# A minibinder on the surface of an IclR-ED domain

The surface our binder covers is a stretch of beta sheet flanked by helices, with both ends of the target chain close by. It mixes hydrophobic side chains with charged ones. The target is an IclR-ED domain-containing protein, and the binder has 81 residues, folded into a helix and five strands. Every structure and change in binding we discuss is a computational prediction, not an observation.

Here is the target sequence: MKNIRNLTKQTCQMGILKEGNVLYLEKIDADNQVQLKSFIGTSYPAYATSLGKALLVDKSKNELKKLYPQAFQKITEKTLNNIEELYQELKIIKKNKIALESGEMNPQIECMAIGIEHKGKIIAAISISYLLYYSNEKFRETNKKILQEEKNKIEKELSFSFPDLDAIY

And here is the starting binder: MYYTFEELIKIIEKMYKYAKERKKSELLAPLDNGLIFFRRYDDDDNIKIILVYEMPDGKIYRLVAIFDGNTRKKLTIRELQ

Predicted complex (target, then binder):
Amino acid sequence: MKNIRNLTKQTCQMGILKEGNVLYLEKIDADNQVQLKSFIGTSYPAYATSLGKALLVDKSKNELKKLYPQAFQKITEKTLNNIEELYQELKIIKKNKIALESGEMNPQIECMAIGIEHKGKIIAAISISYLLYYSNEKFRETNKKILQEEKNKIEKELSFSFPDLDAIY
Amino acid sequence: MYYTFEELIKIIEKMYKYAKERKKSELLAPLDNGLIFFRRYDDDDNIKIILVYEMPDGKIYRLVAIFDGNTRKKLTIRELQ
Repeated sequence: MKNIRNLTKQTCQMGILKEGNVLYLEKIDADNQVQLKSFIGTSYPAYATSLGKALLVDKSKNELKKLYPQAFQKITEKTLNNIEELYQELKIIKKNKIALESGEMNPQIECMAIGIEHKGKIIAAISISYLLYYSNEKFRETNKKILQEEKNKIEKELSFSFPDLDAIY
Repeated sequence: MYYTFEELIKIIEKMYKYAKERKKSELLAPLDNGLIFFRRYDDDDNIKIILVYEMPDGKIYRLVAIFDGNTRKKLTIRELQ
């Protein structure tokens, strides 16, 4: 996370999926960048965030219906309307291995996120958040590459086995 | 199966020992029912350890420990909703 902020100069976030929401675990703010309203412990709908979309990517349509039994709340005009739109976007995200969310939570903010995999399961996601004003193809490709490199570093270290607490006594 | 809070604190202390021995600025490690993450503050020996854990009651807790050199400076435990 710190490396992502240092290389991109953008706010970096980590989250997990709790039911249908993103639970934010850690945030590293940009020094001279736009401040995000997200806080550690904040819960947002996963269908409206890049972190959430990255965390949902392997869900079936039936699993999505269980997570979202009610209609989506439209946070902005760009927020996805329903499970069908979400499911189609998740297929694209799975193919491209990157989640992009542009103005669905805040009309002025774009986020890019990638899932952290362990044993074939997505256990967390990391993101970069920035003003949509800065977004173009080169900016997105640079940020995508940085996220992919950080994902690879994290996943390489996940093979590390942490000591079993049961062996203490 | 499930760790108690006392066991989670011992896991945090083990992660701290591990973090001191390595030259890495960050590490994420999975746990049964949780995740543990450490971050090193810039050029200083201060290490922040974050453990997120789902207890049997279905509640998710965030435990944060900050170490300054060899001494734990702060431990907070907060339920995430």

Each variant is made from the running best and compared with it, beginning with this starting design.

## The first strand and its surroundings

We begin with K24L, in a binder loop, and L28V, in the first strand. Predicted binding is about the same. Leucine 24 still rests against target E157 but cannot make lysine's salt bridge, while the smaller valine still reaches target I154. The salt bridge may be dispensable, or small adjustments elsewhere may offset its loss. We keep the starting design.

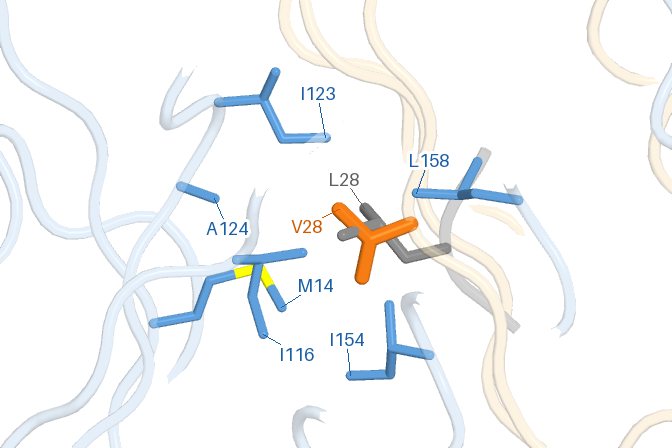
Binder L28V near target M14, I154 and L158, with the old side chain gray, the new one orange and target residues blue. Here and below, any dashes link polar atoms that lie close in one sampled model; the text follows the consensus of the predictions, so the two can differ.

Next come K10D in the helix and R78L in the fifth strand, and the variant scores level with the running best. Position 10 trades a contact with target I168 for a hydrogen bond to Y169. Position 78 stays peripheral, grazing target G41 instead of I40. Neither mutation is kept.

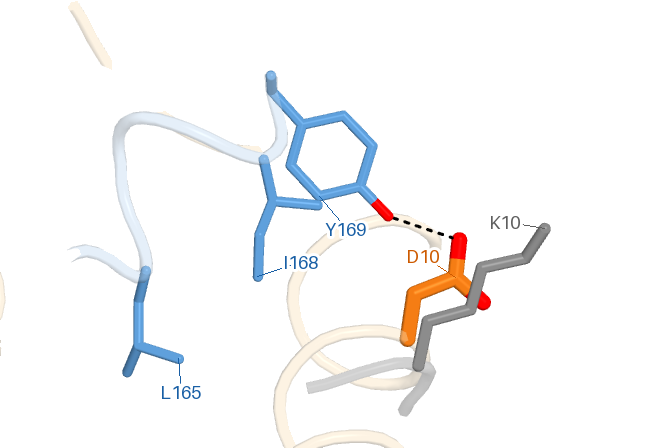
Binder K10D beside target L165, I168 and Y169.

Now take E26S in the first strand with T76E in the fifth. The modelled interaction gets weaker. Binder E26 normally lies against target M1 and hydrogen-bonds to the backbone of M1 and K2, whereas T76 has no lasting partner. Serine may be too short for that job, but the variant cannot be placed reliably, so we have no new contacts to check.

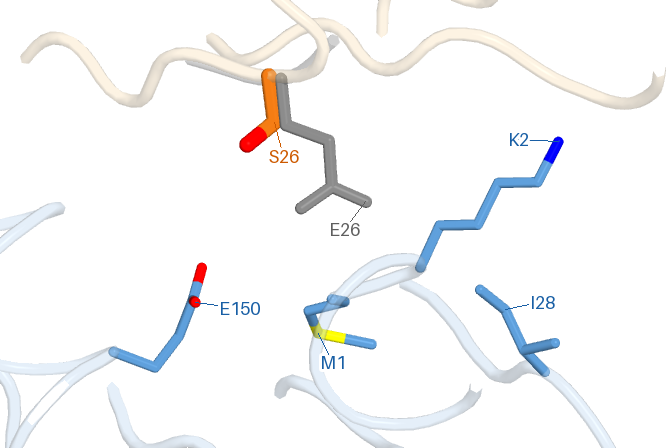
Binder E26S with target M1, K2, I28 and E150.

## The sheet face and its edge

R39E in the second strand and R62H in the fourth come out far behind in the prediction. In the running best, R39 forms a salt bridge with target E26 and leans on I28, while R62 hydrogen-bonds to the backbone of target L25 and touches I40. A glutamate facing target E26 plausibly brings repulsion, and histidine lacks arginine's reach. The variant's position is uncertain, and either mutation could be responsible.

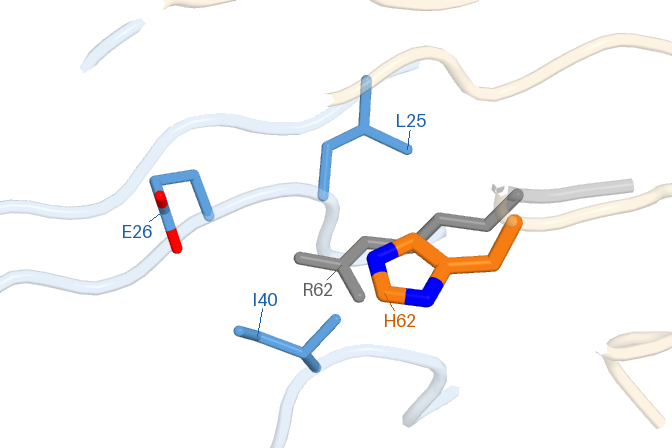
Binder R62H, overlaid on the earlier pose, near target L25, E26 and I40.

With A29E in the first strand and R78I in the fifth, predicted binding is weaker. The original residues only brush the target, A29 at L158 and R78 at I40. No dependable arrangement emerges for this variant. One possibility is that glutamate brings too much bulk and charge into a largely hydrophobic spot.

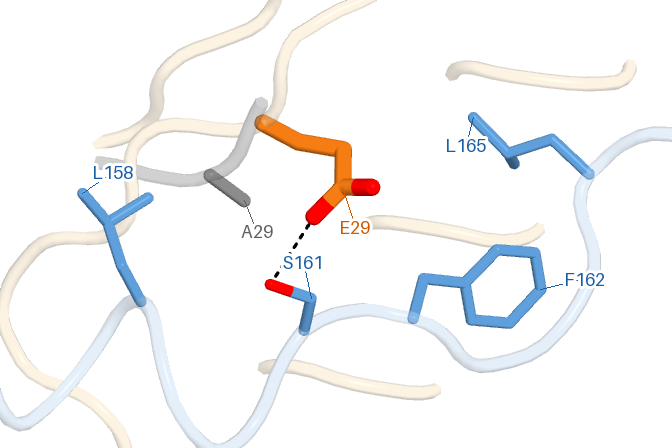
Binder A29E near target L158, S161, F162 and L165.

E26D and L27Y, neighbours in the first strand, leave the modelled interaction essentially unchanged. The shorter aspartate keeps the hydrogen bond to the backbone of target M1 but loses the one to K2. Tyrosine retains leucine's contact with target E157, adds a hydrogen bond to its backbone and reaches F162. Gains and losses may cancel, and the starting design stays.

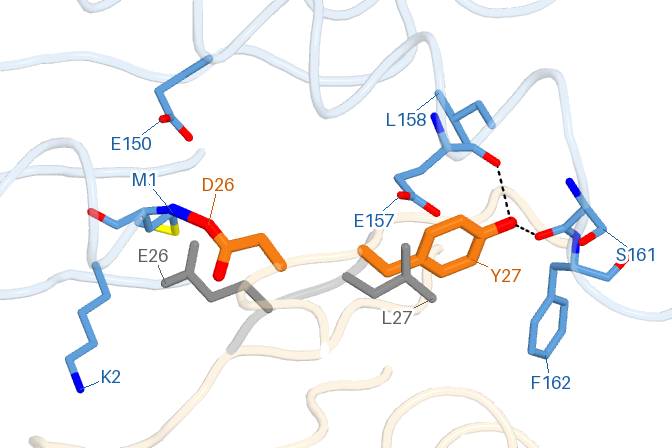
Binder E26D and L27Y with target M1, K2, E157 and F162.

Then we have L27G in the first strand and R39Y in the second. Predicted binding is much stronger. Glycine gives up the contact with target E157. Tyrosine replaces arginine's salt bridge to target E26 with a hydrogen bond and lies against target K2, E26 and I28. Its broad ring may cover the nonpolar parts of these side chains while its hydroxyl serves the carboxylate. Glycine could also help by letting the strand settle differently. Both mutations enter the running best.

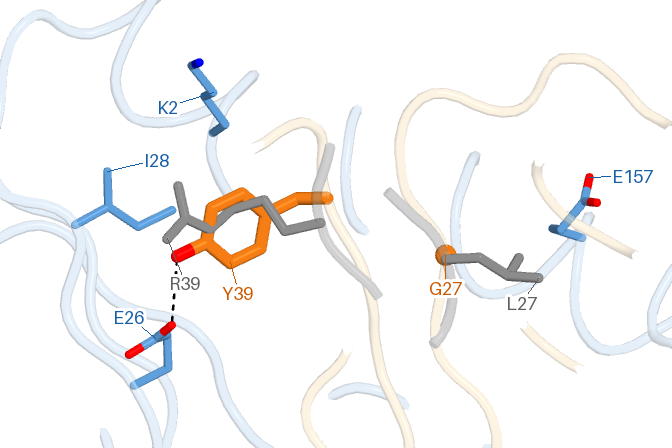
Binder R39Y and L27G with target K2, E26, I28 and E157.

I36Y in the second strand, with L80F in the fifth, scores below this new running best. Position 36 goes from skimming target L165 to touching I16 and hydrogen-bonding to the backbone of I123. Phenylalanine keeps target L23 and adds Y24, G41 and T42. But the binder shifts, losing its K24 salt bridge to target E157 and its P30 contact with target H118. The larger rings seem to gain local contacts at the expense of the overall fit.

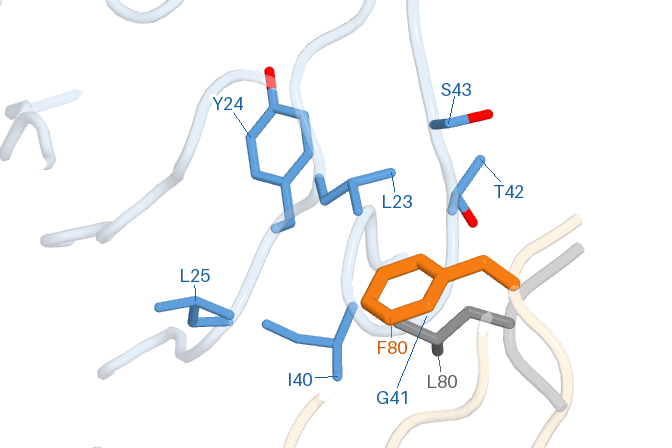
Binder L80F among target L23, Y24, G41 and T42.

## Across the target's strands

Consider P30I in the first strand together with Y39R in the second. The modelled interaction gets much weaker. Isoleucine touches target H118 and I123, just as proline does. Arginine regains the salt bridge to target E26 and keeps I28, but loses tyrosine's contact with target K2. That points toward position 39, although replacing a rigid proline may also matter.

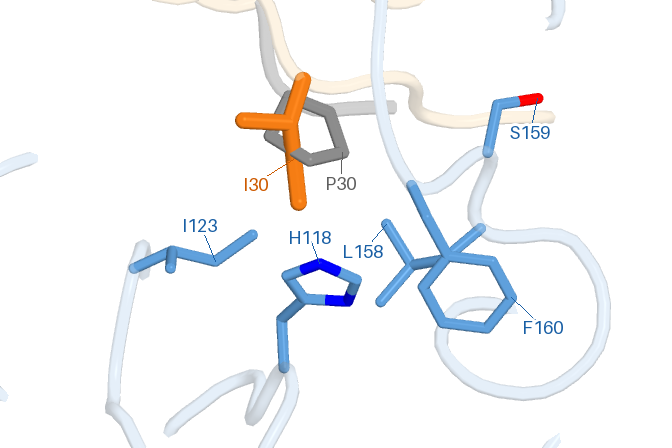
Binder P30I near target H118, I123 and L158.

Pair Y39R with I49V in the third strand, and the variant falls far behind in the prediction. Here arginine only grazes target M1, M14 and E26, in place of tyrosine's close fit and hydrogen bond. Position 49 makes no persistent target contact with either side chain, so losing the tyrosine is the likelier cause.

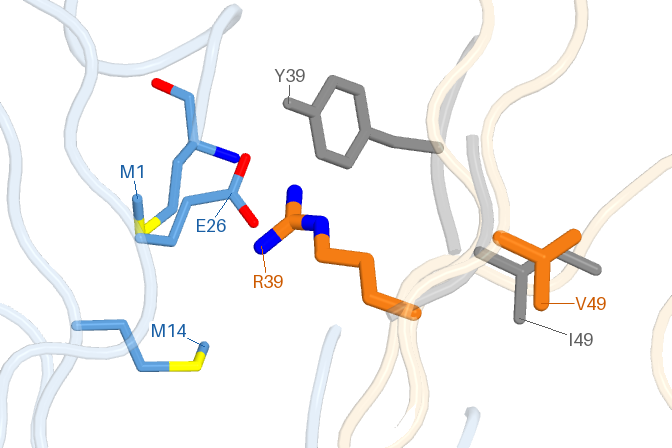
Binder Y39R and I49V, with the old binder overlaid on the new pose and target M1, M14 and E26 drawn.

I11F in the helix and L28V in the first strand make little difference to predicted binding. Phenylalanine keeps the contact with target I168 and extends to L165. Valine moves position 28 from target M14 and I123 to I154. Hydrophobic contacts are redistributed with no evident benefit, and the running best stands.

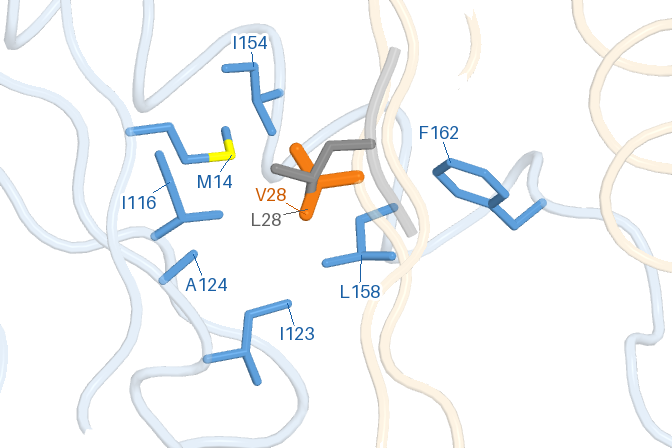
Binder L28V surrounded by target M14, I123, I154 and F162.

Y39R combined with I66E, in the fourth strand, scores far below the running best. Position 66 has no regular target partner before or after. Arginine again pairs with target E26 and touches I28, without tyrosine's contact with target K2. Every variant that restores this arginine suffers a large predicted loss, whatever accompanies it, which suggests that the salt bridge is a poor substitute for the ring.

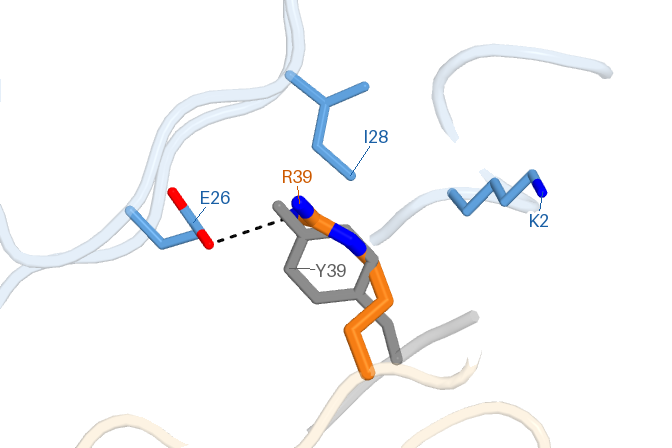
Binder Y39R against target K2, E26 and I28.

## Near the ends of the target chain

With L31I in the first strand and Y41L in a loop, the modelled interaction gets stronger. Their own contacts do not explain why: position 31 still touches target L165, and the backbone at 41 still hydrogen-bonds to target K2. Elsewhere, binder Y3 and E7 now meet target I168, and binder K14 hydrogen-bonds to the backbone of target A167. The target's tail may be better seated. We carry both mutations forward.

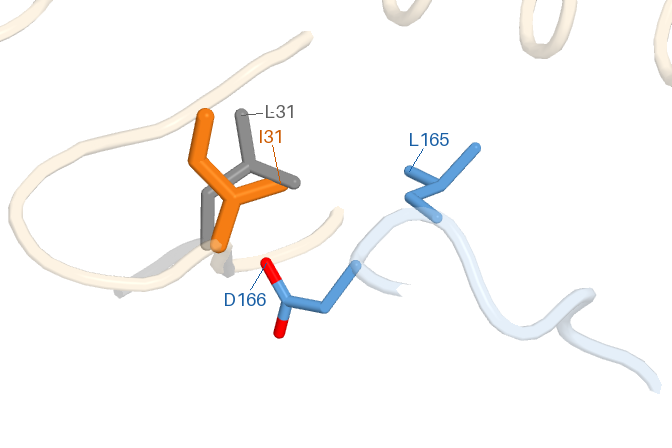
Binder L31I beside target L165 and D166.

Now combine E6D in the helix, L28V in the first strand and I49V in the third. This variant comes out ahead in the prediction. Positions 6 and 49 have no consistent target contact either way, and position 28 exchanges firm contact with target M14 for glancing ones with M14, I154, L158 and F162. These contacts offer no clear explanation, and the earlier variants containing L28V only tie. All three mutations join the running best.

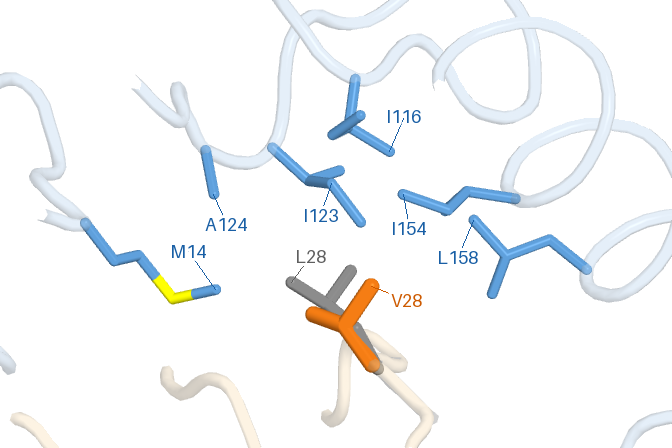
Binder L28V near target M14, I154 and L158.

K24L and D32P in loops, plus E79R in the fifth strand, leave predicted binding about where it is. Leucine keeps contact with target E157 without the salt bridge. Proline removes a negative charge beside target D166, but both position 32 and binder Y3 lose contact with that residue. Position 79 stays uninvolved. Reduced repulsion may balance the lost contacts, and none of these mutations is kept.

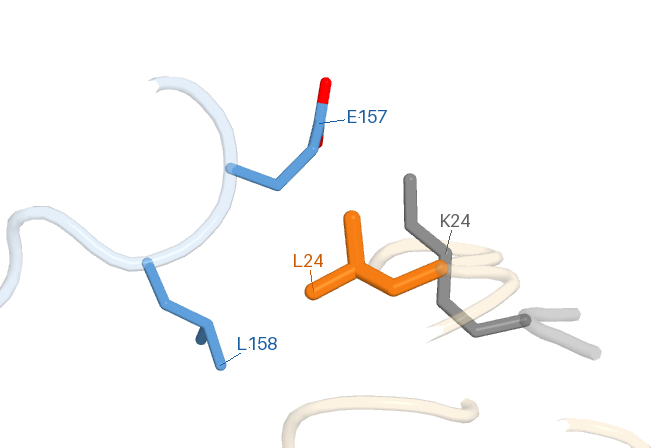
Binder K24L next to target E157 and L158.

## The whole interface

The best design overall carries E6D, L27G, L28V, L31I, R39Y, Y41L and I49V, and its predicted binding is much stronger than that of the start.

Its sequence is: MYYTFDELIKIIEKMYKYAKERKKSEGVAPIDNGLIFFYRLDDDDNIKVILVYEMPDGKIYRLVAIFDGNTRKKLTIRELQ

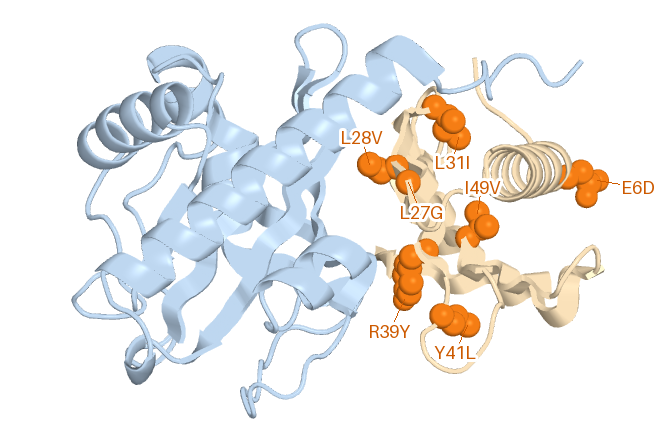
The final complex, with the target pale blue, the binder pale orange and side chains that differ from the start as orange spheres.

So what does this target want? Most clearly, the predictions favor tyrosine at binder position 39, offering a ring and a hydrogen bond to the patch of target K2, E26 and I28. We infer this from several variants, since the mutation never appears alone.

Around it, the favored design is hydrophobic. Binder P30, L35, F37, V52, I60 and L80 cover the target's strands, while binder I11, M15, Y18 and I31 hold its tail. Polar anchors complete the fit: binder E26 reaches the target's N-terminal backbone, and binder K48 and R62 pair with target E26. Binder positions 24 and 28 appear more forgiving.

The predictions argue against arginine or glutamate at binder position 39. More tentatively, because the mutations come in pairs, they disfavor serine at 26, glutamate at 29, histidine at 62, and large rings at both 36 and 80, where added contacts come with a displaced binder.